Substitutions in a nanobody against a cupin domain

The surface this nanobody covers combines a short helical stretch, strands bearing arginines and hydrophobic side chains, and loops carrying prolines and aspartates. It belongs to the target, a cupin type-2 domain-containing protein from Desulfarculaceae. All structures and binding outcomes here come from computation, not experiment.

Target sequence: MLHKKADQLGFFTAQDGCLLAEVLHPSNDPMAGEISLARACLPPGQSTTPHRLEFLEIYYVLRGRGVLHQDGQAQEVGPESCVYLPPGSRQWIENTGLDDLVFLCVCHPAWRAEGDHPA

Starting nanobody: QVQLVESGGGLVQPGGRLRLSCAASGFTSNIYTMQWYRQSPGTERELVAAILLSRDRTDYGDSVKGRFTISRDNAKTTVYLEMNSLKPEDTATYYCSAINLGFDYWGRGTQVTVSS

In silico complex, binder last:
Amino acid sequence: MLHKKADQLGFFTAQDGCLLAEVLHPSNDPMAGEISLARACLPPGQSTTPHRLEFLEIYYVLRGRGVLHQDGQAQEVGPESCVYLPPGSRQWIENTGLDDLVFLCVCHPAWRAEGDHPA
Amino acid sequence: QVQLVESGGGLVQPGGRLRLSCAASGFTSNIYTMQWYRQSPGTERELVAAILLSRDRTDYGDSVKGRFTISRDNAKTTVYLEMNSLKPEDTATYYCSAINLGFDYWGRGTQVTVSS
């Protein structure tokens, strides 16, 4: 069993500008190398920079309200929203509320820098 | 250790004024939002006021608009609640709250009592 608490993790500013903790990653944790899970936070008025991933990504919103953009499409999101983004999508998310926007990011294959490109 | 310390509560007559303070310490990253909540016995906590510290954007509960003002010091570590035209309905424990990295932090509360 591998157990972690997000409030005990180190947060850093990711390439896309969100405050991020790597919750589960095969490079950091004794786990199968197929997926990664991160917890991201965007304070009010902030957005990620657009990027493309070579792998799929799932967003699951825990707190706050925002708009997720994919290839010119826009989707309003809030708590319990779940969004699948296929590989190669030009994607970014904005915080449109007055609360922190908090979401999980699941990647398959596990996130790696070589597969994450500015767009 | 993260701490929020409220002060400034007390007993005041209807129509009176009070100023609450909340000092924040122990955070490892910038605090972006601070809030005041209040709770009377037998009720749920209700939002009184919120301030987005990076832009001084404010929001208020409907029952206090025009009477209460939230503000902050220049160092961004203390927020204030200026309470004017106090009514008996404002009697409650007032709690300071901060949101940091999407986590909620709470102070111990300060009592405000409005009675003649």
């Amino acid at each position: 069993m591998l157990h972690k608490k997000a409030d005990q993790l180190g947060f850093f500013t990711a390439q896309d500008g969100c405050l991020l903790a790597e919750v589960l990653h095969p490079s950091n944790d004794p786990m199968a190398g197929e997926i990664s899970l991160a917890r991201a936070c965007l304070p009010p008025g902030q957005s990620t920079t657009p990027h493309r991933l070579e792998f799929l990504e799932i967003y699951y919103v825990l707190r706050g309200r925002g708009v997720l953009h994919q290839d010119g499409q826009a989707q309003e999101v809030g708590p319990e929203s779940c969004v699948y983004l296929p590989p190669g999508s030009r994607q970014w998310i904005e915080n449109t509320g007055l609360d922190d926007l908090v979401f999980l990011c699941v990647c398959h294959p596990a996130w790696r820098a070589e597969g994450d490109h500015p767009a | 250790q993260v701490q929020l310390v409220e002060s400034g509560g007390g007993l005041v007559q209807p129509g009176g004024r009070l100023r609450l303070s909340c000092a924040a310490s122990g955070f490892t990253s910038n605090i972006y939002t601070m809030q005041w909540y209040r709770q009377s016995p037998g009720t749920e906590r209700e939002l009184v006021a919120a301030i987005l510290l990076s832009r001084d954007r404010t929001d208020y509960g409907d029952s206090v608009k025009g009477r209460f003002t939230i503000s902050r010091d220049n160092a961004k570590t203390t927020v204030y609640l200026e309470m004017n035209s106090l009514k008996p309905e404002d009697t409650a424990t007032y709690y300071c709250s901060a949101i940091n990295l999407g986590f909620d932090y709470w102070g111990r509360g300060t009592q405000v009592t409005v009675s003649s």

Numbering is sequential along each chain rather than by an antibody scheme. Each mutant is made from and compared with the baseline, the best design so far, and every substitution is in the binder.

1. Is predicted binding diminished in the S54N+R55M mutant? Result: No; it is greatly enhanced. In CDR2, S54 has no steady contact, whereas N54 grazes target P43, P44 and Q46. R55 only skims target P44 and G45, but M55 rests against both and against L98. An uncharged, flexible side chain plausibly suits this nonpolar patch, though neither substitution is tested alone. The pair enters the baseline.

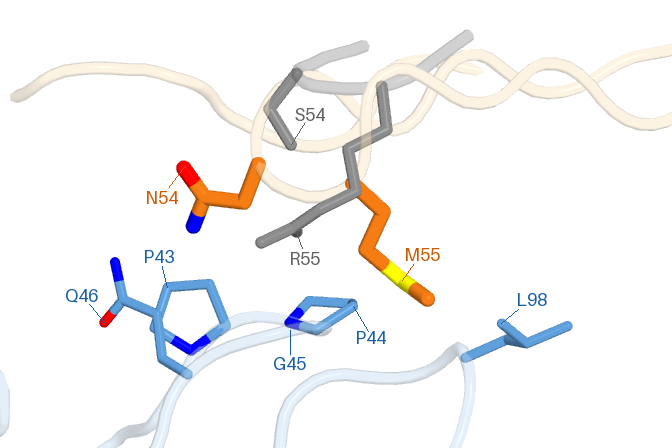
R55M and S54N near target P43, P44, G45, Q46 and L98, with old side chains gray, new ones orange and target residues blue. In every panel, a dashed line is a polar contact in that particular model; the text follows the consensus of the predictions, so the two can differ.

2. Is R57L+I99T+F103D a gain or a loss for predicted binding? Result: Seemingly a large loss. No reliable pose emerges. In the baseline, CDR2's R57 lies against target L98, while in CDR3, I99 meets target D100 and F103 covers target A6, D7, F11 and R39. Trading that ring for a negative charge near D7 may be costly, but the three effects cannot be separated.

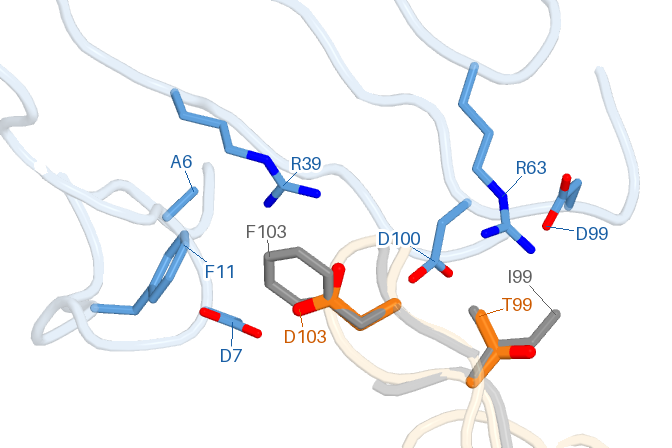
F103D and I99T laid onto the baseline pose, near target A6, D7, F11, R39 and D100.

3. Does N54T+F103L+D104E make the nanobody a weaker binder in the model? Result: Yes, much weaker. CDR3's D104 forms a salt bridge with target R63, but the longer E104 finds no steady partner, and L103 misses target F11. The pose shifts: T54 hydrogen-bonds to the backbone of target L98, and binder Y32 moves from target P43 to P44, D99 and D100. Binder M55 and R57 lose target P44 and L98, respectively.

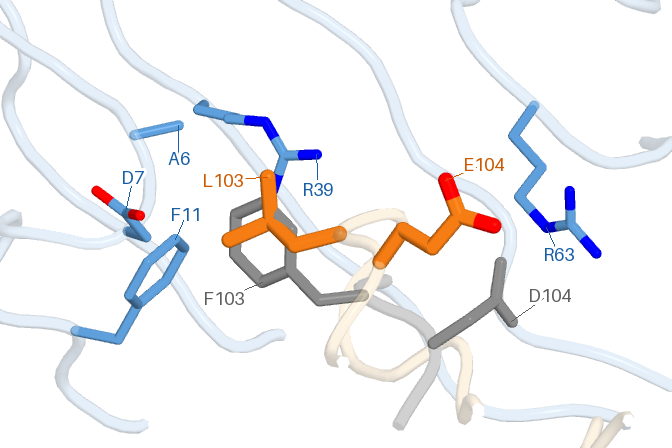
F103L and D104E near target A6, D7, F11, R39 and R63.

4. Is computed binding diminished in Y32F+N54S+D104R? Result: Yes, severely. The model cannot place this mutant with confidence. CDR1's Y32, which leans on target P43, loses its hydroxyl, and the lightly engaged N54 shrinks. D104R puts a positive charge opposite target R63, so repulsion is a reasonable, unproven explanation.

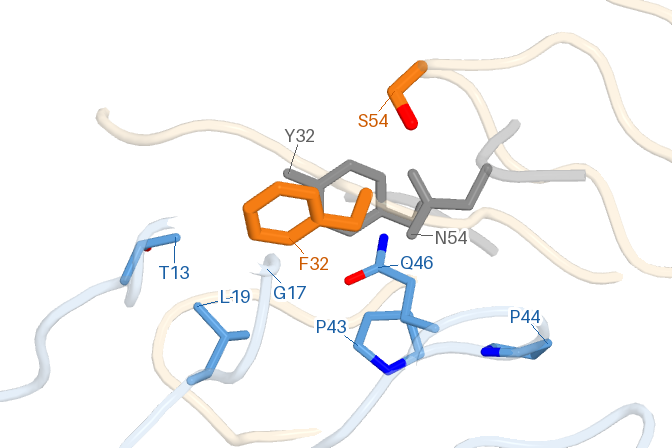
Y32F and N54S near target P43, P44 and Q46.

5. Would you expect a gain or a loss from L52I+F103L+D104T? Result: A loss, as modelled. In CDR2, I52 keeps the contact L52 makes with target L98 and adds P44, while binder I99 gains target R63. However, L103 gives up target F11 and R39, and T104 offers R63 only a hydrogen bond. The added packing apparently cannot repay the missing ring and salt bridge.

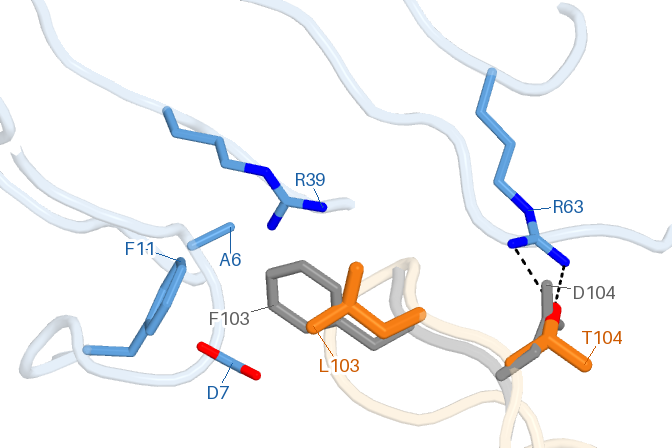
F103L and D104T near target A6, D7, F11, R39 and R63.

6. Does T33S+F103L weaken predicted binding? Result: Yes, greatly. CDR1's T33 brushes target P44 and D100, while S33 makes no lasting contact. L103 again keeps only target A6 and D7. Binder I99 gains target R63, and M55 loses target L98. The recurring losses with F103L suggest that leucine covers too little here, although it always has company.

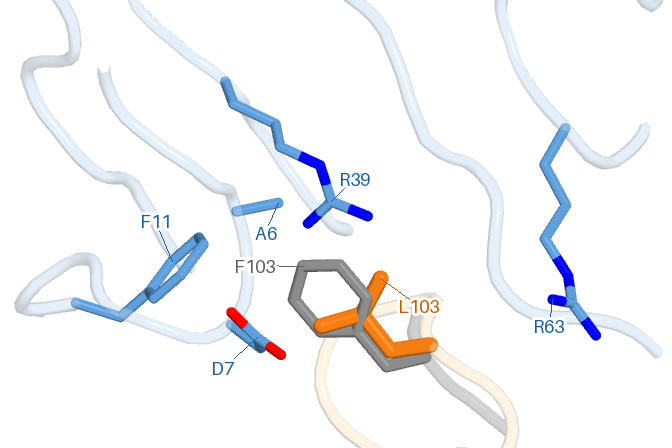
F103L near target A6, D7, F11, R39 and R63.

7. Is modelled binding diminished in the Y32S mutant? Result: No; it is enhanced. Serine retains tyrosine's contact with target P43 and adds a hydrogen bond to target D100, although binder M55 slips off target L98. The ring seems dispensable, and a small hydroxyl-bearing side chain is a natural partner for a carboxylate. Y32S joins the baseline.

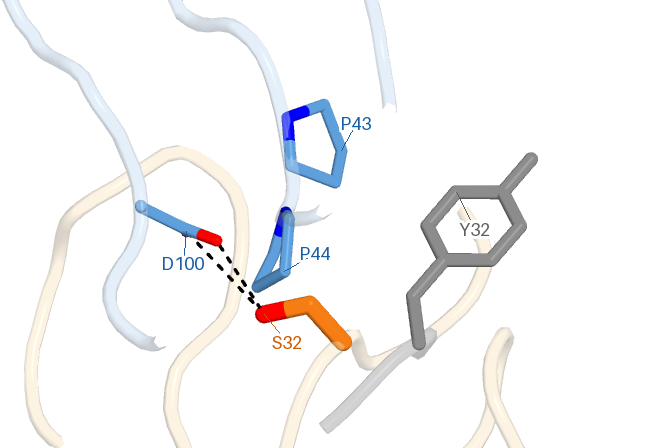
Y32S near target P43, P44 and D100.

8. Is M55F+G102F a gain or a loss for computed binding? Result: Seemingly a heavy loss. No trustworthy pose is found. In the baseline, M55 sits against target P44, and the backbone of CDR3's G102 hydrogen-bonds to target R63 and D100. So close an approach may leave no room for a ring, though M55F could also contribute.

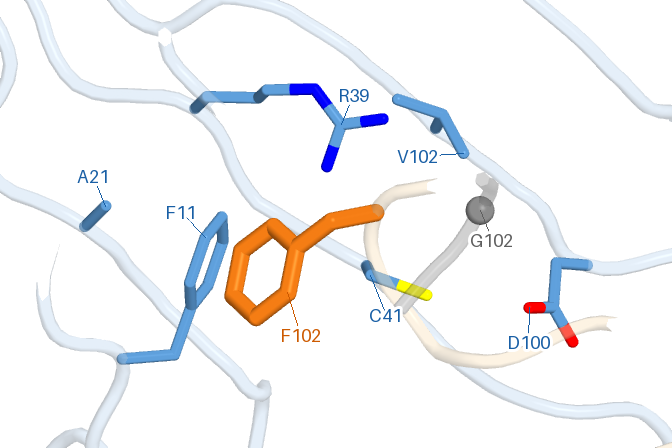
G102F laid onto the baseline pose, near target F11, R39, C41, D100 and V102.

9. Does L52Y+G102P make this a weaker binder in the prediction? Result: Yes, far weaker. Its placement is uncertain. L52Y enlarges a side chain touching target P44 and L98. Proline at binder 102 restricts the backbone and removes its amide hydrogen, which could disrupt the bonding to target R63 and D100. The pair alone cannot assign blame.

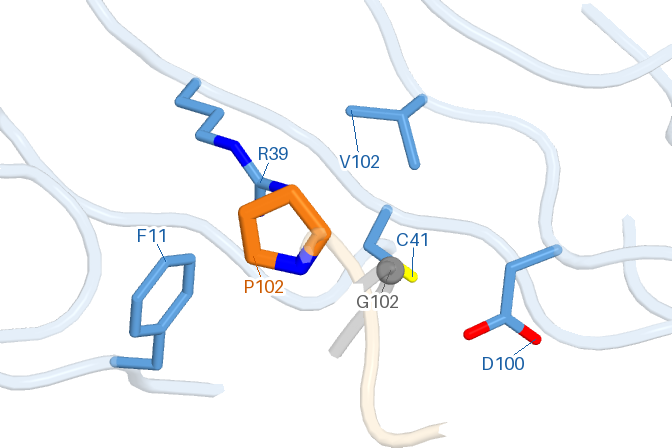
G102P laid onto the baseline pose, near target F11, R39, C41, D100 and V102.

10. Is predicted binding diminished in G102H? Result: Yes, sharply. This substitution by itself leaves no dependable pose. The backbone bonds to target R63 and D100 probably require either glycine's tiny size or its freedom to adopt unusual backbone angles.

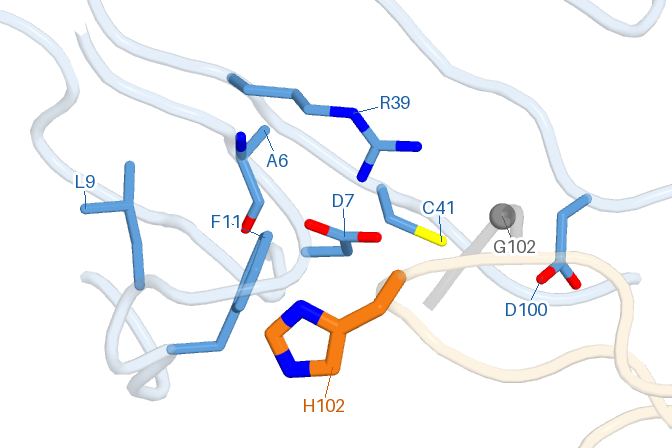
G102H laid onto the baseline pose, near target F11, R39, C41 and D100.

11. Does the model count S29F+L52Y+F103Y as a gain or a loss? Result: Seemingly a gain. Y103 lies against target D7 and R39 and hydrogen-bonds to R39 and the D7 backbone, giving up phenylalanine's contacts with A6 and F11. Y52 covers target P44 and L98 as leucine does, and CDR1 position 29 has no steady contact either way. Binder S32 loses its bond to target D100. The new bonds from Y103 are a plausible cause, but are not isolated. All three substitutions join the baseline, and the tolerance of Y52 points to proline as the problem in mutant 9.

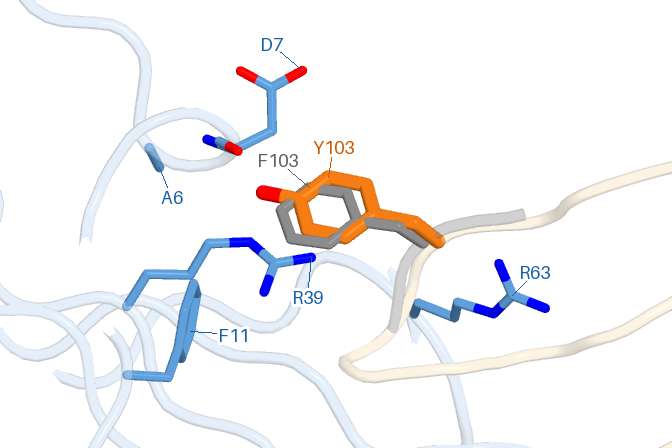
F103Y near target A6, D7, F11, R39 and R63.

12. Does N100D+G102Y weaken computed binding? Result: Yes, drastically. The complex has no convincing arrangement. Binder N100, in CDR3, just reaches target D100, so aspartate could bring like charges together. Tyrosine also replaces the glycine whose backbone holds target R63 and D100, which may be damaging enough.

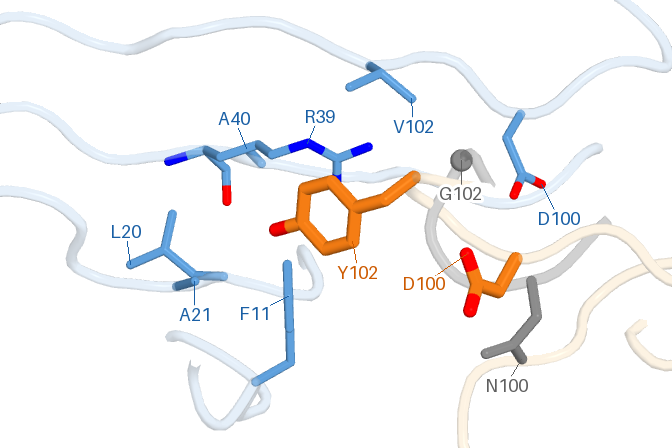
G102Y and N100D laid onto the baseline pose, near target F11, R39, D100 and V102.

13. Is modelled binding diminished in T33F+D104Y? Result: Yes, greatly. No pose is well supported. T33F puts a large ring where threonine only grazes target P44, and D104Y removes the charge paired with target R63. Crowding, the lost salt bridge or both may be responsible.

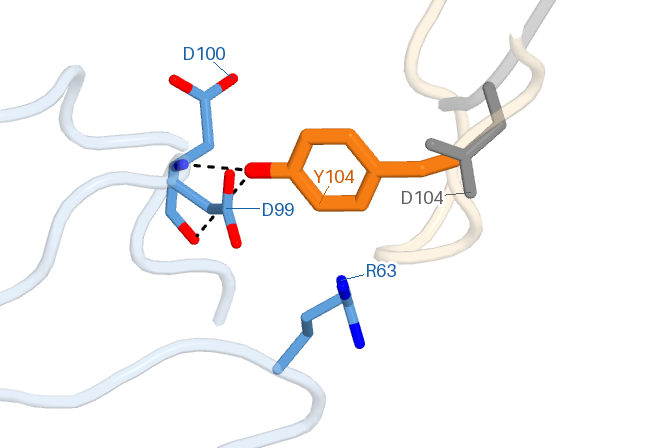
D104Y near target R63, D99 and D100.

14. Is Y103N a gain or a loss for predicted binding? Result: Seemingly a loss. Asparagine merely brushes target R39 and R63, forfeiting tyrosine's packing and hydrogen bonds with D7 and R39. This single change suggests that polarity is insufficient without the ring's reach and surface.

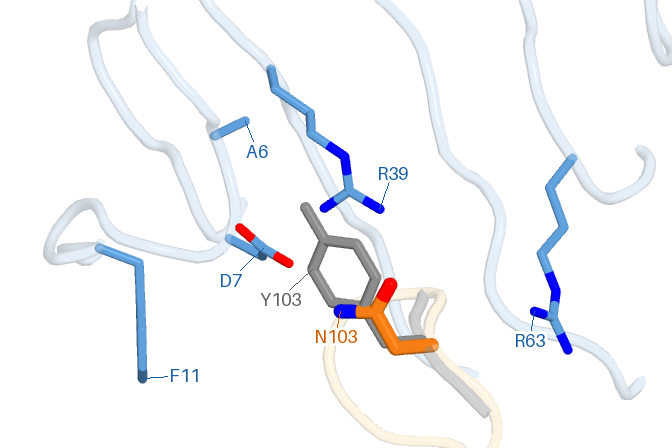
Y103N near target A6, D7, F11, R39 and R63.

15. Does G102I make the nanobody a weaker binder, as computed? Result: Yes, much weaker. The model again settles on no pose. Hydrophobic isoleucine fares like polar histidine, suggesting that space or backbone geometry beside target R63 and D100 matters more than side-chain chemistry.

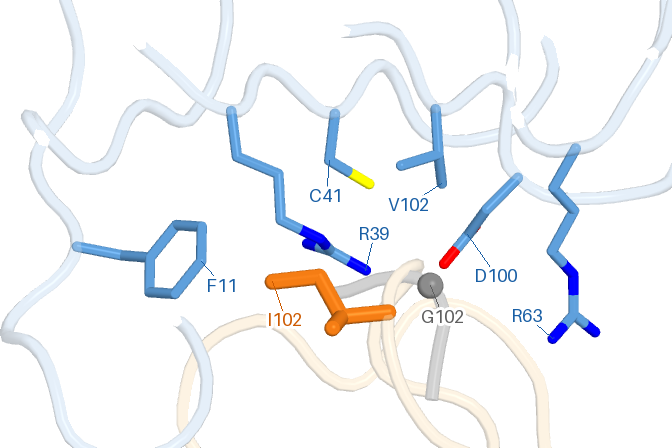
G102I laid onto the baseline pose, near target F11, R39, R63, D100 and V102.

16. Is predicted binding diminished in L101I+G102A+Y103F? Result: Yes, severely. No credible pose results. CDR3's L101 nestles against target F11 and L19 while its backbone bonds to target R39 and D100; isoleucine branches closer to that backbone. Y103F removes a hydrogen-bonding hydroxyl, though earlier baselines dock with phenylalanine. Even alanine may be too much at binder 102, but it is not tested alone.

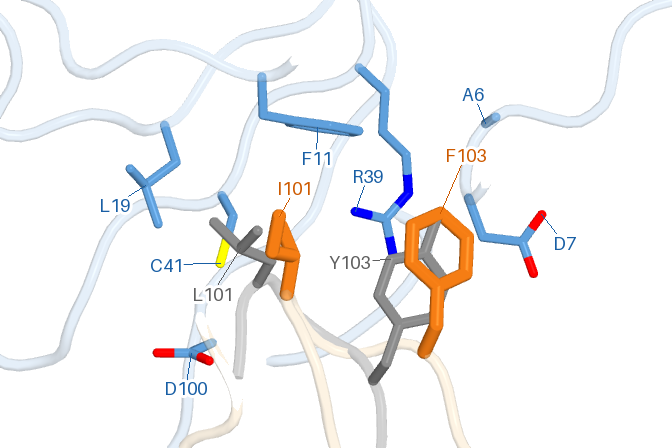
Y103F and L101I near target D7, F11, L19, R39 and D100.

17. Would you call Y52Q+I99G a gain or a loss in the model? Result: Seemingly a large loss. Q52 keeps tyrosine's contacts with target P44 and L98 and adds a hydrogen bond to the L98 backbone. Binder F29 gains target F11, F12 and L19. Against this, G99 scarcely reaches target D100, where isoleucine fits closely. The contacts do not explain so large a drop; glycine may loosen CDR3.

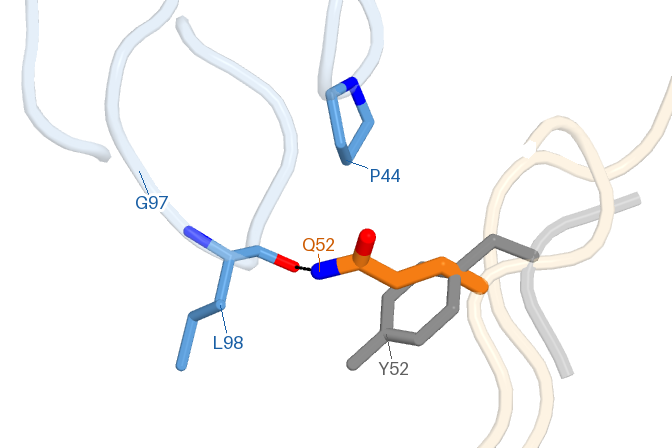
Y52Q near target P44, G97 and L98.

18. Does Y52K+G102D+D104E weaken predicted binding? Result: Yes, greatly. The binder's position is unresolved. Lysine brings charge to nonpolar target P44 and L98, aspartate replaces glycine beside the acidic target D100, and glutamate lengthens the partner of target R63. Losing glycine could suffice, given the single substitutions there.

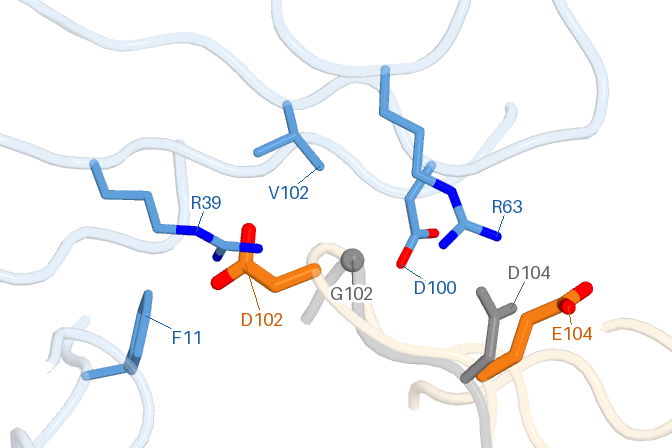
G102D and D104E laid onto the baseline pose, near target R39, R63, D100 and V102.

The best design is mutant 11, carrying S29F+Y32S+L52Y+S54N+R55M+F103Y. Its interface is modelled with confidence, and its predicted binding is far better than that of the starting nanobody.

Final nanobody: QVQLVESGGGLVQPGGRLRLSCAASGFTFNISTMQWYRQSPGTERELVAAIYLNMDRTDYGDSVKGRFTISRDNAKTTVYLEMNSLKPEDTATYYCSAINLGYDYWGRGTQVTVSS

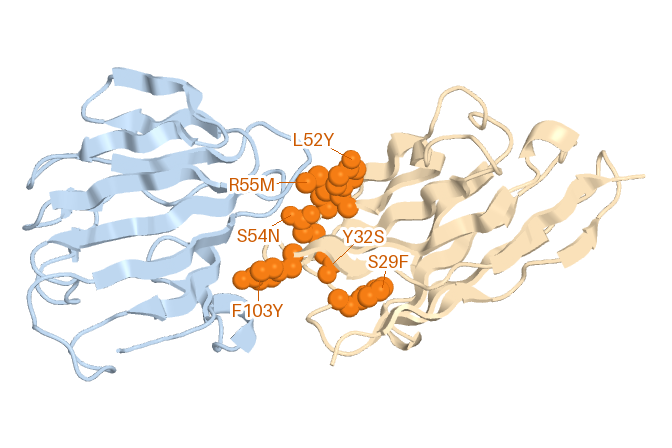
The final complex, with the target pale blue, the binder pale orange and side chains that differ from the start as orange spheres.

The predictions favor a binder anchored by CDR3. They call for glycine at 102, its backbone bonded to target R63 and D100; tyrosine at 103, combining a ring with hydrogen bonds to target D7 and R39; and aspartate at 104, paired with target R63. Binder L101 against target F11 and L19, and I99 against target D100, are best retained, although neither is varied alone.

In CDR2, the predictions favor broad, uncharged side chains over the target's nonpolar loop residues: Y52 on P44 and L98, and M55 on P44. Binder N54 bonds to the backbone of target P44, and R57 rests on target L98. In CDR1, serine is preferred to tyrosine at 32, while F29 has no demonstrated role.

The clearest thing to avoid is a side chain at binder 102. Smaller, nonaromatic residues at 103 are also disfavored, as is replacing D104, even with glutamate, though that evidence comes only from combined substitutions.